# Mutational analysis of a minibinder against the lipoprotein Blc

The target is the outer membrane lipoprotein Blc from Pseudomonadota.

Target sequence: MKALLHLPLALATLTLSTLGMARAPLELVDNLDLERYQGRWYEIALLPNRFQKRCVSDTSALYVLRDDGRVQVTNRCRQEDGRWREAEGIARKADPEGPNAALEVRFAPKWLSWLPFVWGDYRVIALDEDYQYAMVGSDNRKYLWILAREPGLDQRVFDRLRSQAEDQGFDTEKLVMSEHSDAP

Starting binder sequence: SDDDEEDEELREEIREQLYDFFEEFGLTTKEEMEELLEELEESYNKYVDVGNGFAAEKFQMGIEVLKEIIAQ

Predicted complex (target, then binder):
Amino acid sequence: MKALLHLPLALATLTLSTLGMARAPLELVDNLDLERYQGRWYEIALLPNRFQKRCVSDTSALYVLRDDGRVQVTNRCRQEDGRWREAEGIARKADPEGPNAALEVRFAPKWLSWLPFVWGDYRVIALDEDYQYAMVGSDNRKYLWILAREPGLDQRVFDRLRSQAEDQGFDTEKLVMSEHSDAP
Amino acid sequence: SDDDEEDEELREEIREQLYDFFEEFGLTTKEEMEELLEELEESYNKYVDVGNGFAAEKFQMGIEVLKEIIAQ
């Protein structure tokens, strides 16, 4: 009875099914308050990516909630030659009926905003009660940022955030600490 | 691999998005599509400066798919 020897196959299909859920939705922060989320956030650490290579230090984002419910985004960083760069964009809920913690961001002009691929994922997956530190990721787990209101973070908090990201499938061994100068 | 299949699926979604955009805005000529390409490339440069890295990746795919469409 060769059909009775499917135990390895059944176990393999079960494990493959659970492993195949690597693209499962991220677990998001509950009830994100966009008014409290406003203001400046410093980049503490990130998964390295080839698209932020020009930023060498002092990376931050400024968020301003608009009357229409969208968020004005101003990213800035310092380049190798010491000059500042800025980019202005807009964030919105990825789904108008969905959670505030599932946002998307564009830096393209408004008339290109009709194209979905100009919008990047902004998924808030960790946030403290006092809105002092946050963690933001992309659905494909290739991009991750640890953010704080100050350009530094308690090591124990950092270690907890890294563990939370690892639990959600991010490759946290590749996290790189962002540098911040003492004065602008 | 699974990453290659997901990239191909994402490219196909982007191709559909571009065709929907062509229909919505009435782009019918190669010249009009090349103007769109120029605007996408200018916007892409903003992403690679200080933008969101994931958005830059999808944006790069959008540019490449549009180039493929123009070349047909």

All structures and binding outcomes described here are computed predictions, not measurements.

## 1. Mutant F54K

The binder's Phe54, in helix 3, rests against target Gly120, Asp121, Ser138, Asn140 and Tyr143. With lysine here, predicted binding is weaker, so the starting design remains the parent sequence, the best design so far. Lys54 keeps all these neighbours except Gly120, and its positive charge apparently brings no benefit despite the nearby aspartate.

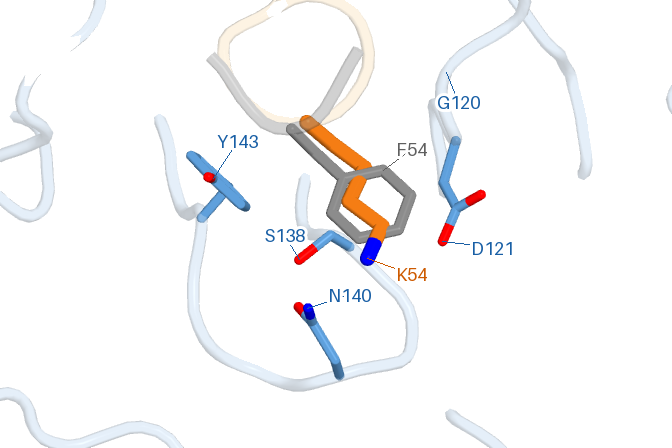
F54K, with the old side chain gray, the new one orange, and target Gly120, Asp121, Ser138, Asn140 and Tyr143 blue. The close-ups each come from a single predicted structure, whose polar contacts are dashed; the text goes by what most predictions agree on, which may be fewer bonds.

## 2. Mutant Q17I

Gln17, in binder helix 1, touches target Pro116 and Phe117 and hydrogen-bonds to the Phe117 backbone. Isoleucine is predicted to be harmful. It preserves the packing, but its hydrocarbon side chain cannot form the hydrogen bond, which probably explains the loss.

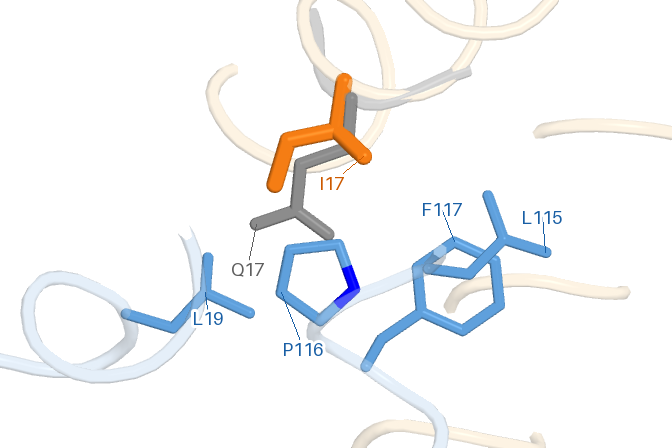
Q17I near target Leu115, Pro116 and Phe117, with the old binder superimposed on the new pose.

## 3. Mutant L18N

The binder's adjacent Leu18 also lies against target Phe117. Predicted affinity is lower with asparagine. Asn18 still meets the ring, but an amide is presumably a poorer partner for it. Binder Ile14 loses Phe117, and Gln17 loses Pro116 and its hydrogen bond, while binder Asp7 and Leu10 reach target Lys142 and Asn140, suggesting that helix 1 shifts.

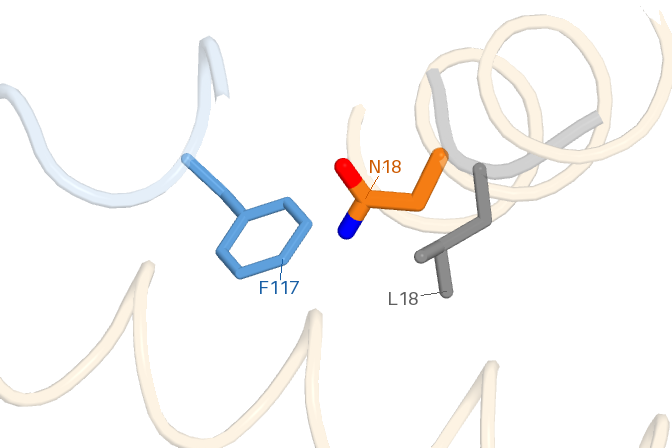
L18N beside target Phe117, with the old binder superimposed on the new pose.

## 4. Mutant E6Y

Early in helix 1, binder Glu6 forms a salt bridge with target Arg23. Tyrosine is predicted to be harmless, but offers no gain and is not kept. Tyr6 trades the bridge for contact with target Asn140, so either the exchange is even or neither interaction matters much.

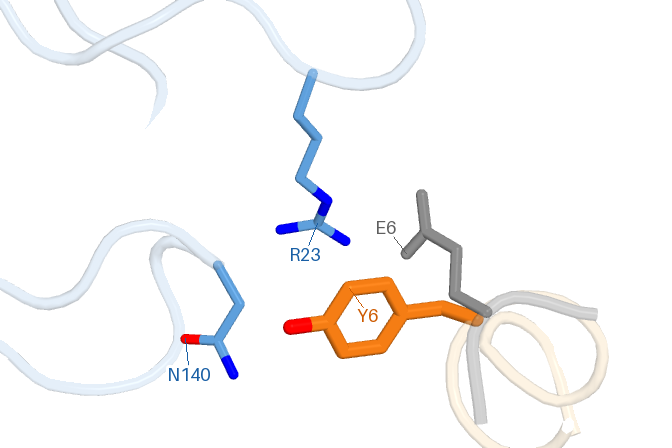
E6Y with target Arg23 and Asn140.

## 5. Mutant S43R

Ser43, in binder helix 2, sits against target Ala108. Arginine weakens predicted binding. The new side chain contacts target Pro109 instead, and may be too large to settle beside this loop.

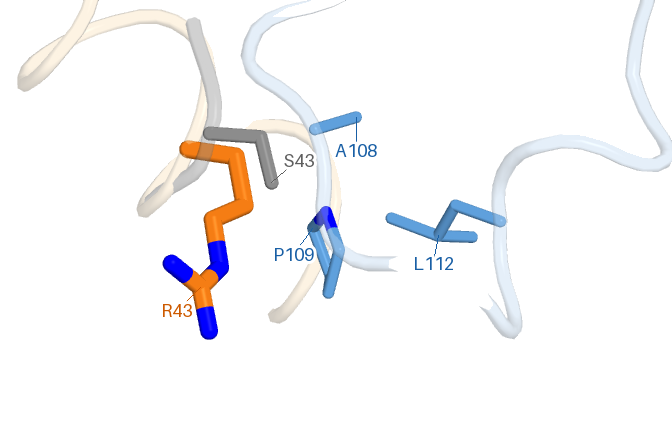
S43R with target Ala108, Pro109 and Leu112.

## 6. Mutant L36V

Binder Leu36, also in helix 2, contacts target Trp111. Shortening it to valine leaves predicted affinity essentially unchanged, and the parent sequence stands. Val36 still reaches the tryptophan, so a smaller hydrophobic group seems sufficient.

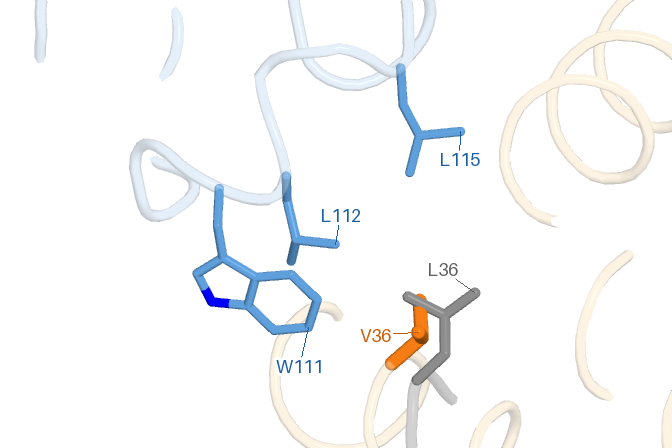
L36V near target Trp111, Leu112 and Leu115.

## 7. Mutant Q60E

Gln60, in binder helix 3, only grazes target Arg50 and Phe51. Glutamate is predicted to be helpful and enters the parent sequence. Glu60 forms a salt bridge with Arg50, and the gain likely comes from adding a complementary charge with little change in shape.

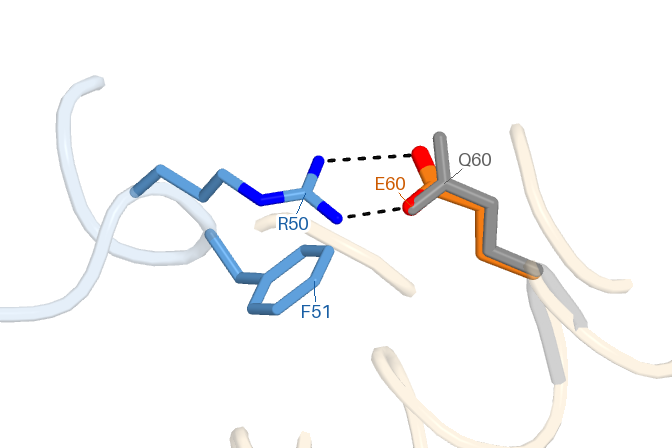
Q60E beside target Arg50 and Phe51.

## 8. Mutant L18K

This mutation puts lysine in place of binder Leu18, a helix 1 partner of target Phe117. Predicted binding is much weaker. Lys18 finds no stable partner, and binder Gln17 loses its hydrogen bond, although some new packing appears elsewhere. Together with L18N, this suggests that the position needs a nonpolar side chain.

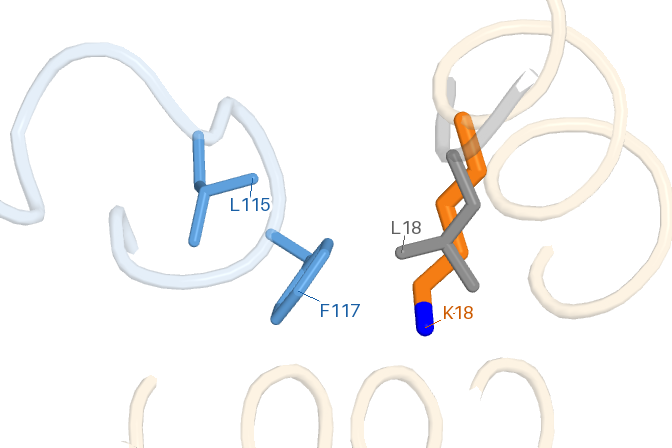
L18K near target Leu115 and Phe117.

## 9. Mutant L40D

From helix 2, binder Leu40 presses against target Leu112 and Phe117. Aspartate is predicted to be severely harmful. The mutant cannot be placed reliably on the target, so its contacts are unknown. The cost of burying a charge among hydrophobic residues is a plausible cause.

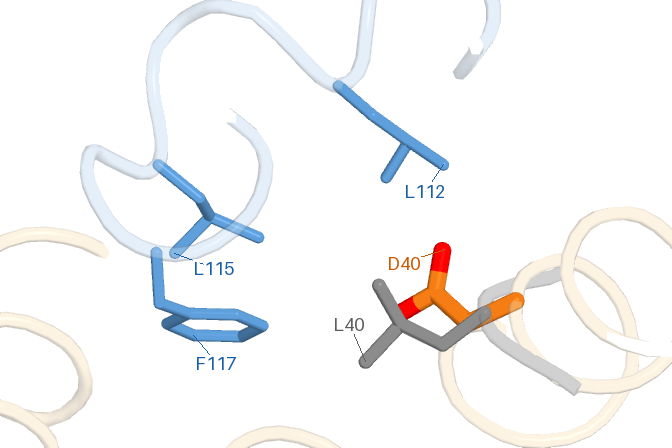
L40D superimposed on the earlier design's pose, with target Leu112, Leu115 and Phe117.

## 10. Mutant F54L

In the current parent sequence, Phe54 touches target Asp121, Ser138, Asn140 and Tyr143. Leucine makes little difference to predicted binding and is not adopted. Leu54 retains Asp121 and Tyr143, while binder Tyr44 gains contact with target Phe51. An aromatic ring appears dispensable at position 54.

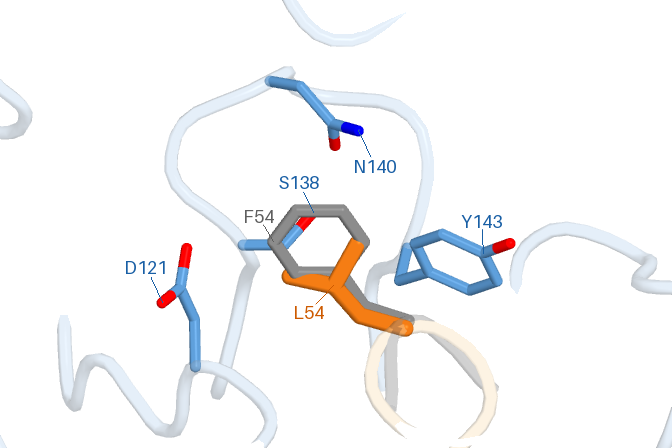
F54L with target Asp121, Ser138, Asn140 and Tyr143.

## 11. Mutant F25H

Phe25, in binder helix 1, leans on target Trp114. Predicted affinity is higher with histidine, which is carried forward. His25 touches the same tryptophan, so the contacts do not explain the gain. A smaller, more polar ring may be better suited if the site is partly exposed to water.

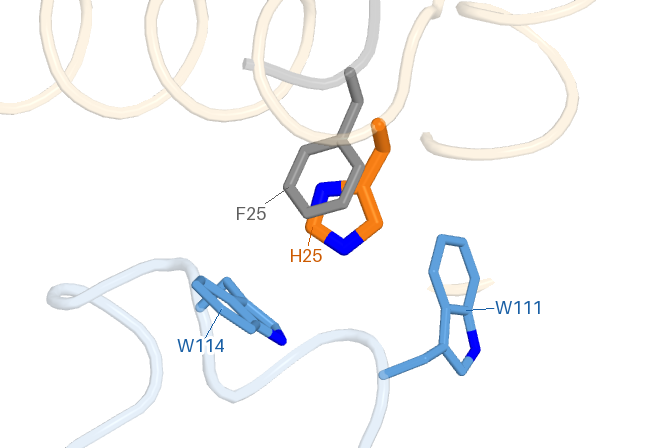
F25H near target Trp111 and Trp114.

## 12. Mutant F54D

Aspartate now replaces binder Phe54, next to target Asp121, Ser138, Asn140 and Tyr143. Predicted binding is stronger, and the mutant becomes the parent sequence. Asp54 exchanges Asn140 for target Gly120 and hydrogen-bonds to the Asp121 backbone. In the binder's loop, Gly51 gains a backbone hydrogen bond to target Asn75, and Asn52 meets target Val105. This closer fit may outweigh repulsion between the neighbouring aspartates.

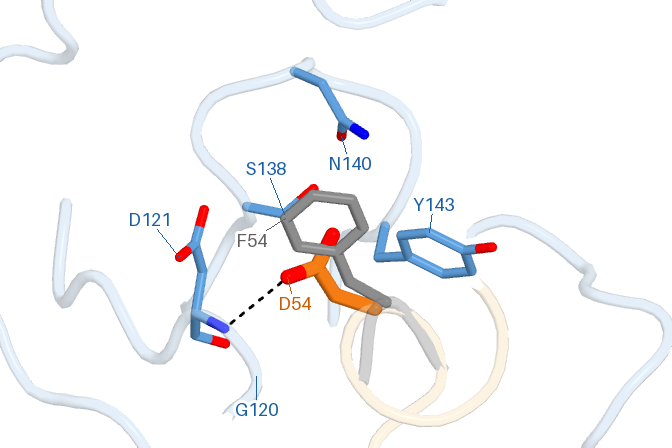
F54D among target Gly120, Asp121, Ser138, Asn140 and Tyr143.

## 13. Mutant D54N

Asparagine removes the charge from binder Asp54, which is bonded to the backbone of target Asp121. The mutation is predicted to be harmful. Asn54 keeps only target Ser138 and Tyr143, the bond disappears, and contacts around the binder's loop rearrange. Given the lysine result too, a negative charge may suit this site, perhaps partly by stabilising the start of helix 3.

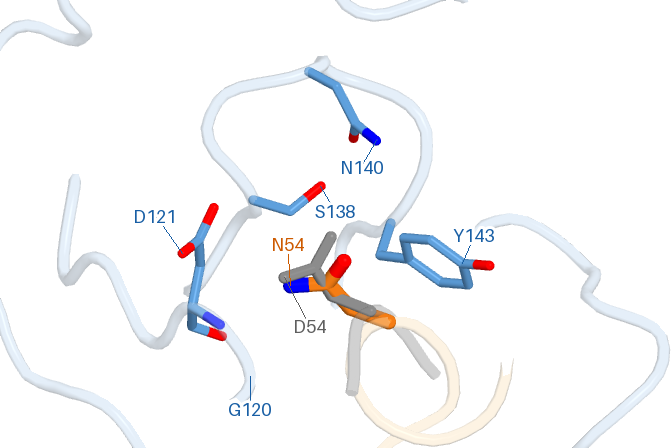
D54N among target Gly120, Asp121, Ser138, Asn140 and Tyr143.

## 14. Mutant F21E

Binder Phe21, in helix 1, nestles among target Trp111, Trp114 and Leu115. Glutamate lowers predicted affinity. Glu21 retains only Trp114, and binder Gln17 loses its hydrogen bond. A new salt bridge from binder Lys58 to target Asp121 apparently cannot make up for the lost hydrophobic packing.

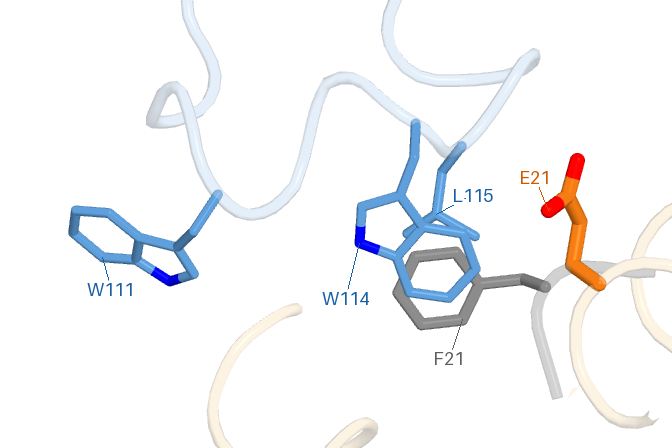
F21E with target Trp111, Trp114 and Leu115.

## 15. Mutant S43F

In helix 2 of the parent sequence, Ser43 now only brushes target Ala108, Pro109 and Leu112. With phenylalanine, predicted binding is far weaker. Phe43 contacts Pro109, but binder Leu40 and Tyr47 lose target Phe117 and Phe107, respectively. As with arginine, the bulk probably crowds a close approach between the proteins.

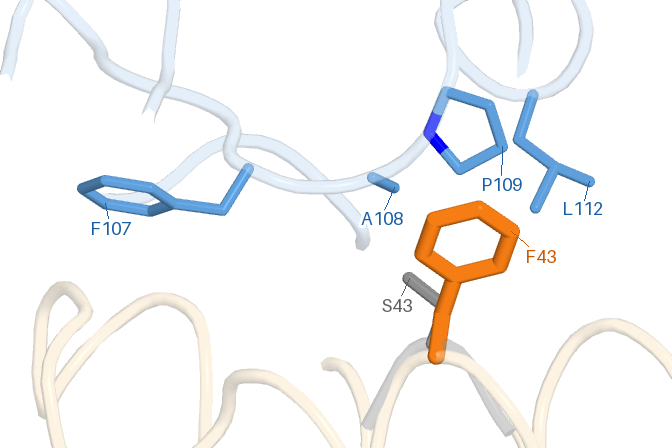
S43F near target Phe107, Ala108, Pro109 and Leu112.

## 16. Mutant E24K

Glu24, in binder helix 1, lies along target Trp114. Reversing its charge is predicted to be harmless, and the parent sequence is unchanged. Lys24 makes the same contact, which likely depends on the methylene groups that both residues offer.

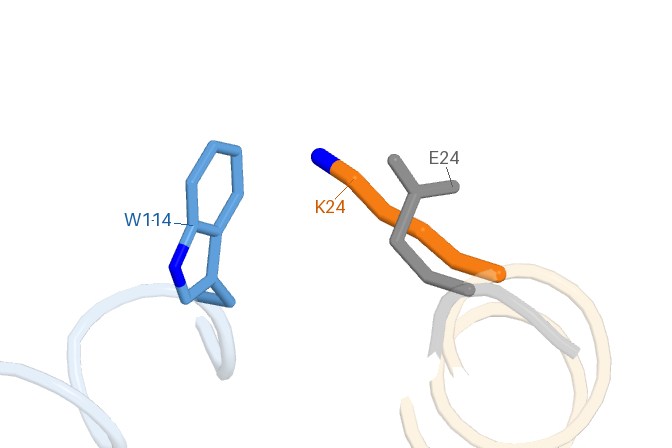
E24K beside target Trp114.

## 17. Mutant A55D

Binder Ala55, in helix 3, makes only glancing contact with target Val105 and the stretch from Phe117 to Gly120. Predicted affinity is much lower with aspartate. Asp55 gains no firm partner, binder Gly51 loses its bond to target Asn75, and binder Asn52 parts from Val105 and Gly120. This largely nonpolar space seems unable to accommodate a larger, charged group.

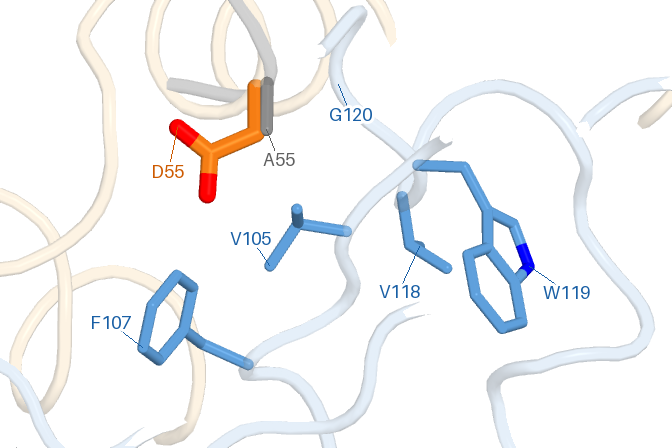
A55D with target Val105, Phe107, Val118, Trp119 and Gly120.

## 18. Mutant F59T

Phe59, in binder helix 3, contacts target Ala108 and Val118. Threonine is predicted to be helpful and is retained. Thr59 gives up that packing for a hydrogen bond to the target's Phe117 backbone, a likely source of the gain. Meanwhile, binder Ser43 settles against target Pro109, and binder Glu6 loses its bridge to target Arg23.

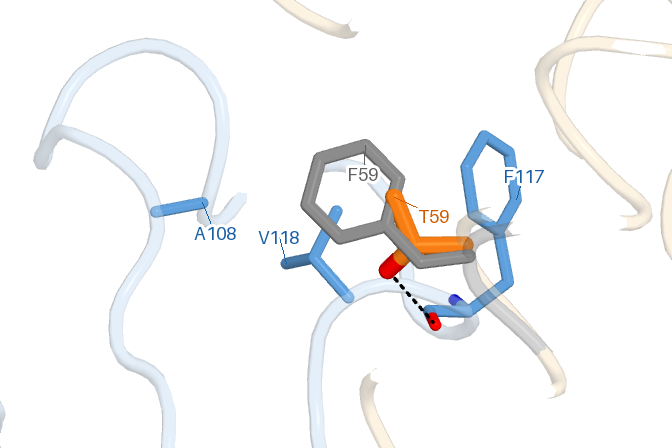
F59T near target Ala108, Phe117 and Val118.

## What the predictions favor

The best design combines F25H, F54D, F59T and Q60E. Its interface is modelled with confidence, and its predicted binding is far stronger than that of the starting design.

Final binder sequence: SDDDEEDEELREEIREQLYDFFEEHGLTTKEEMEELLEELEESYNKYVDVGNGDAAEKTEMGIEVLKEIIAQ

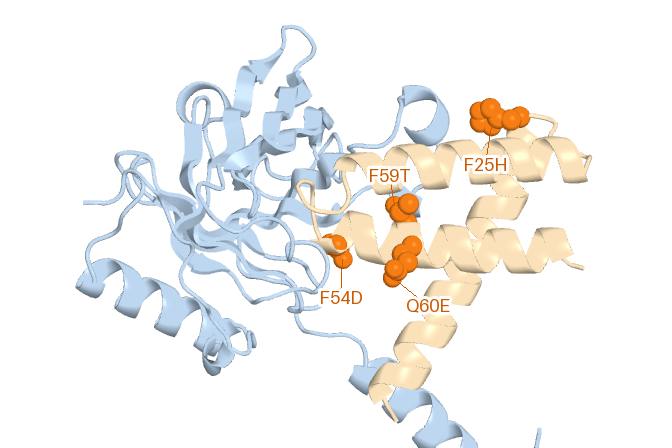
The final complex, with the target pale blue, the binder pale orange, and side chains that differ from the start as orange spheres.

The predictions favor a hydrophobic binder face against the target segment from Trp111 to Phe117. Binder Leu18, Phe21 and Leu40 carry this face, and every polar or charged replacement tried there weakens predicted binding. Nearby binder positions are more permissive: 24 accepts either charge, 36 accepts valine, and 25 prefers histidine to phenylalanine.

Also favored are side chains that hydrogen-bond to the target backbone, with binder Gln17 and Thr59 reaching Phe117 and binder Asp54 reaching Asp121, a role that asparagine does not fill. An acidic residue at binder position 60 complements target Arg50. Binder positions 43 and 55 appear best kept small, avoiding bulky side chains at 43 and a carboxylate at 55.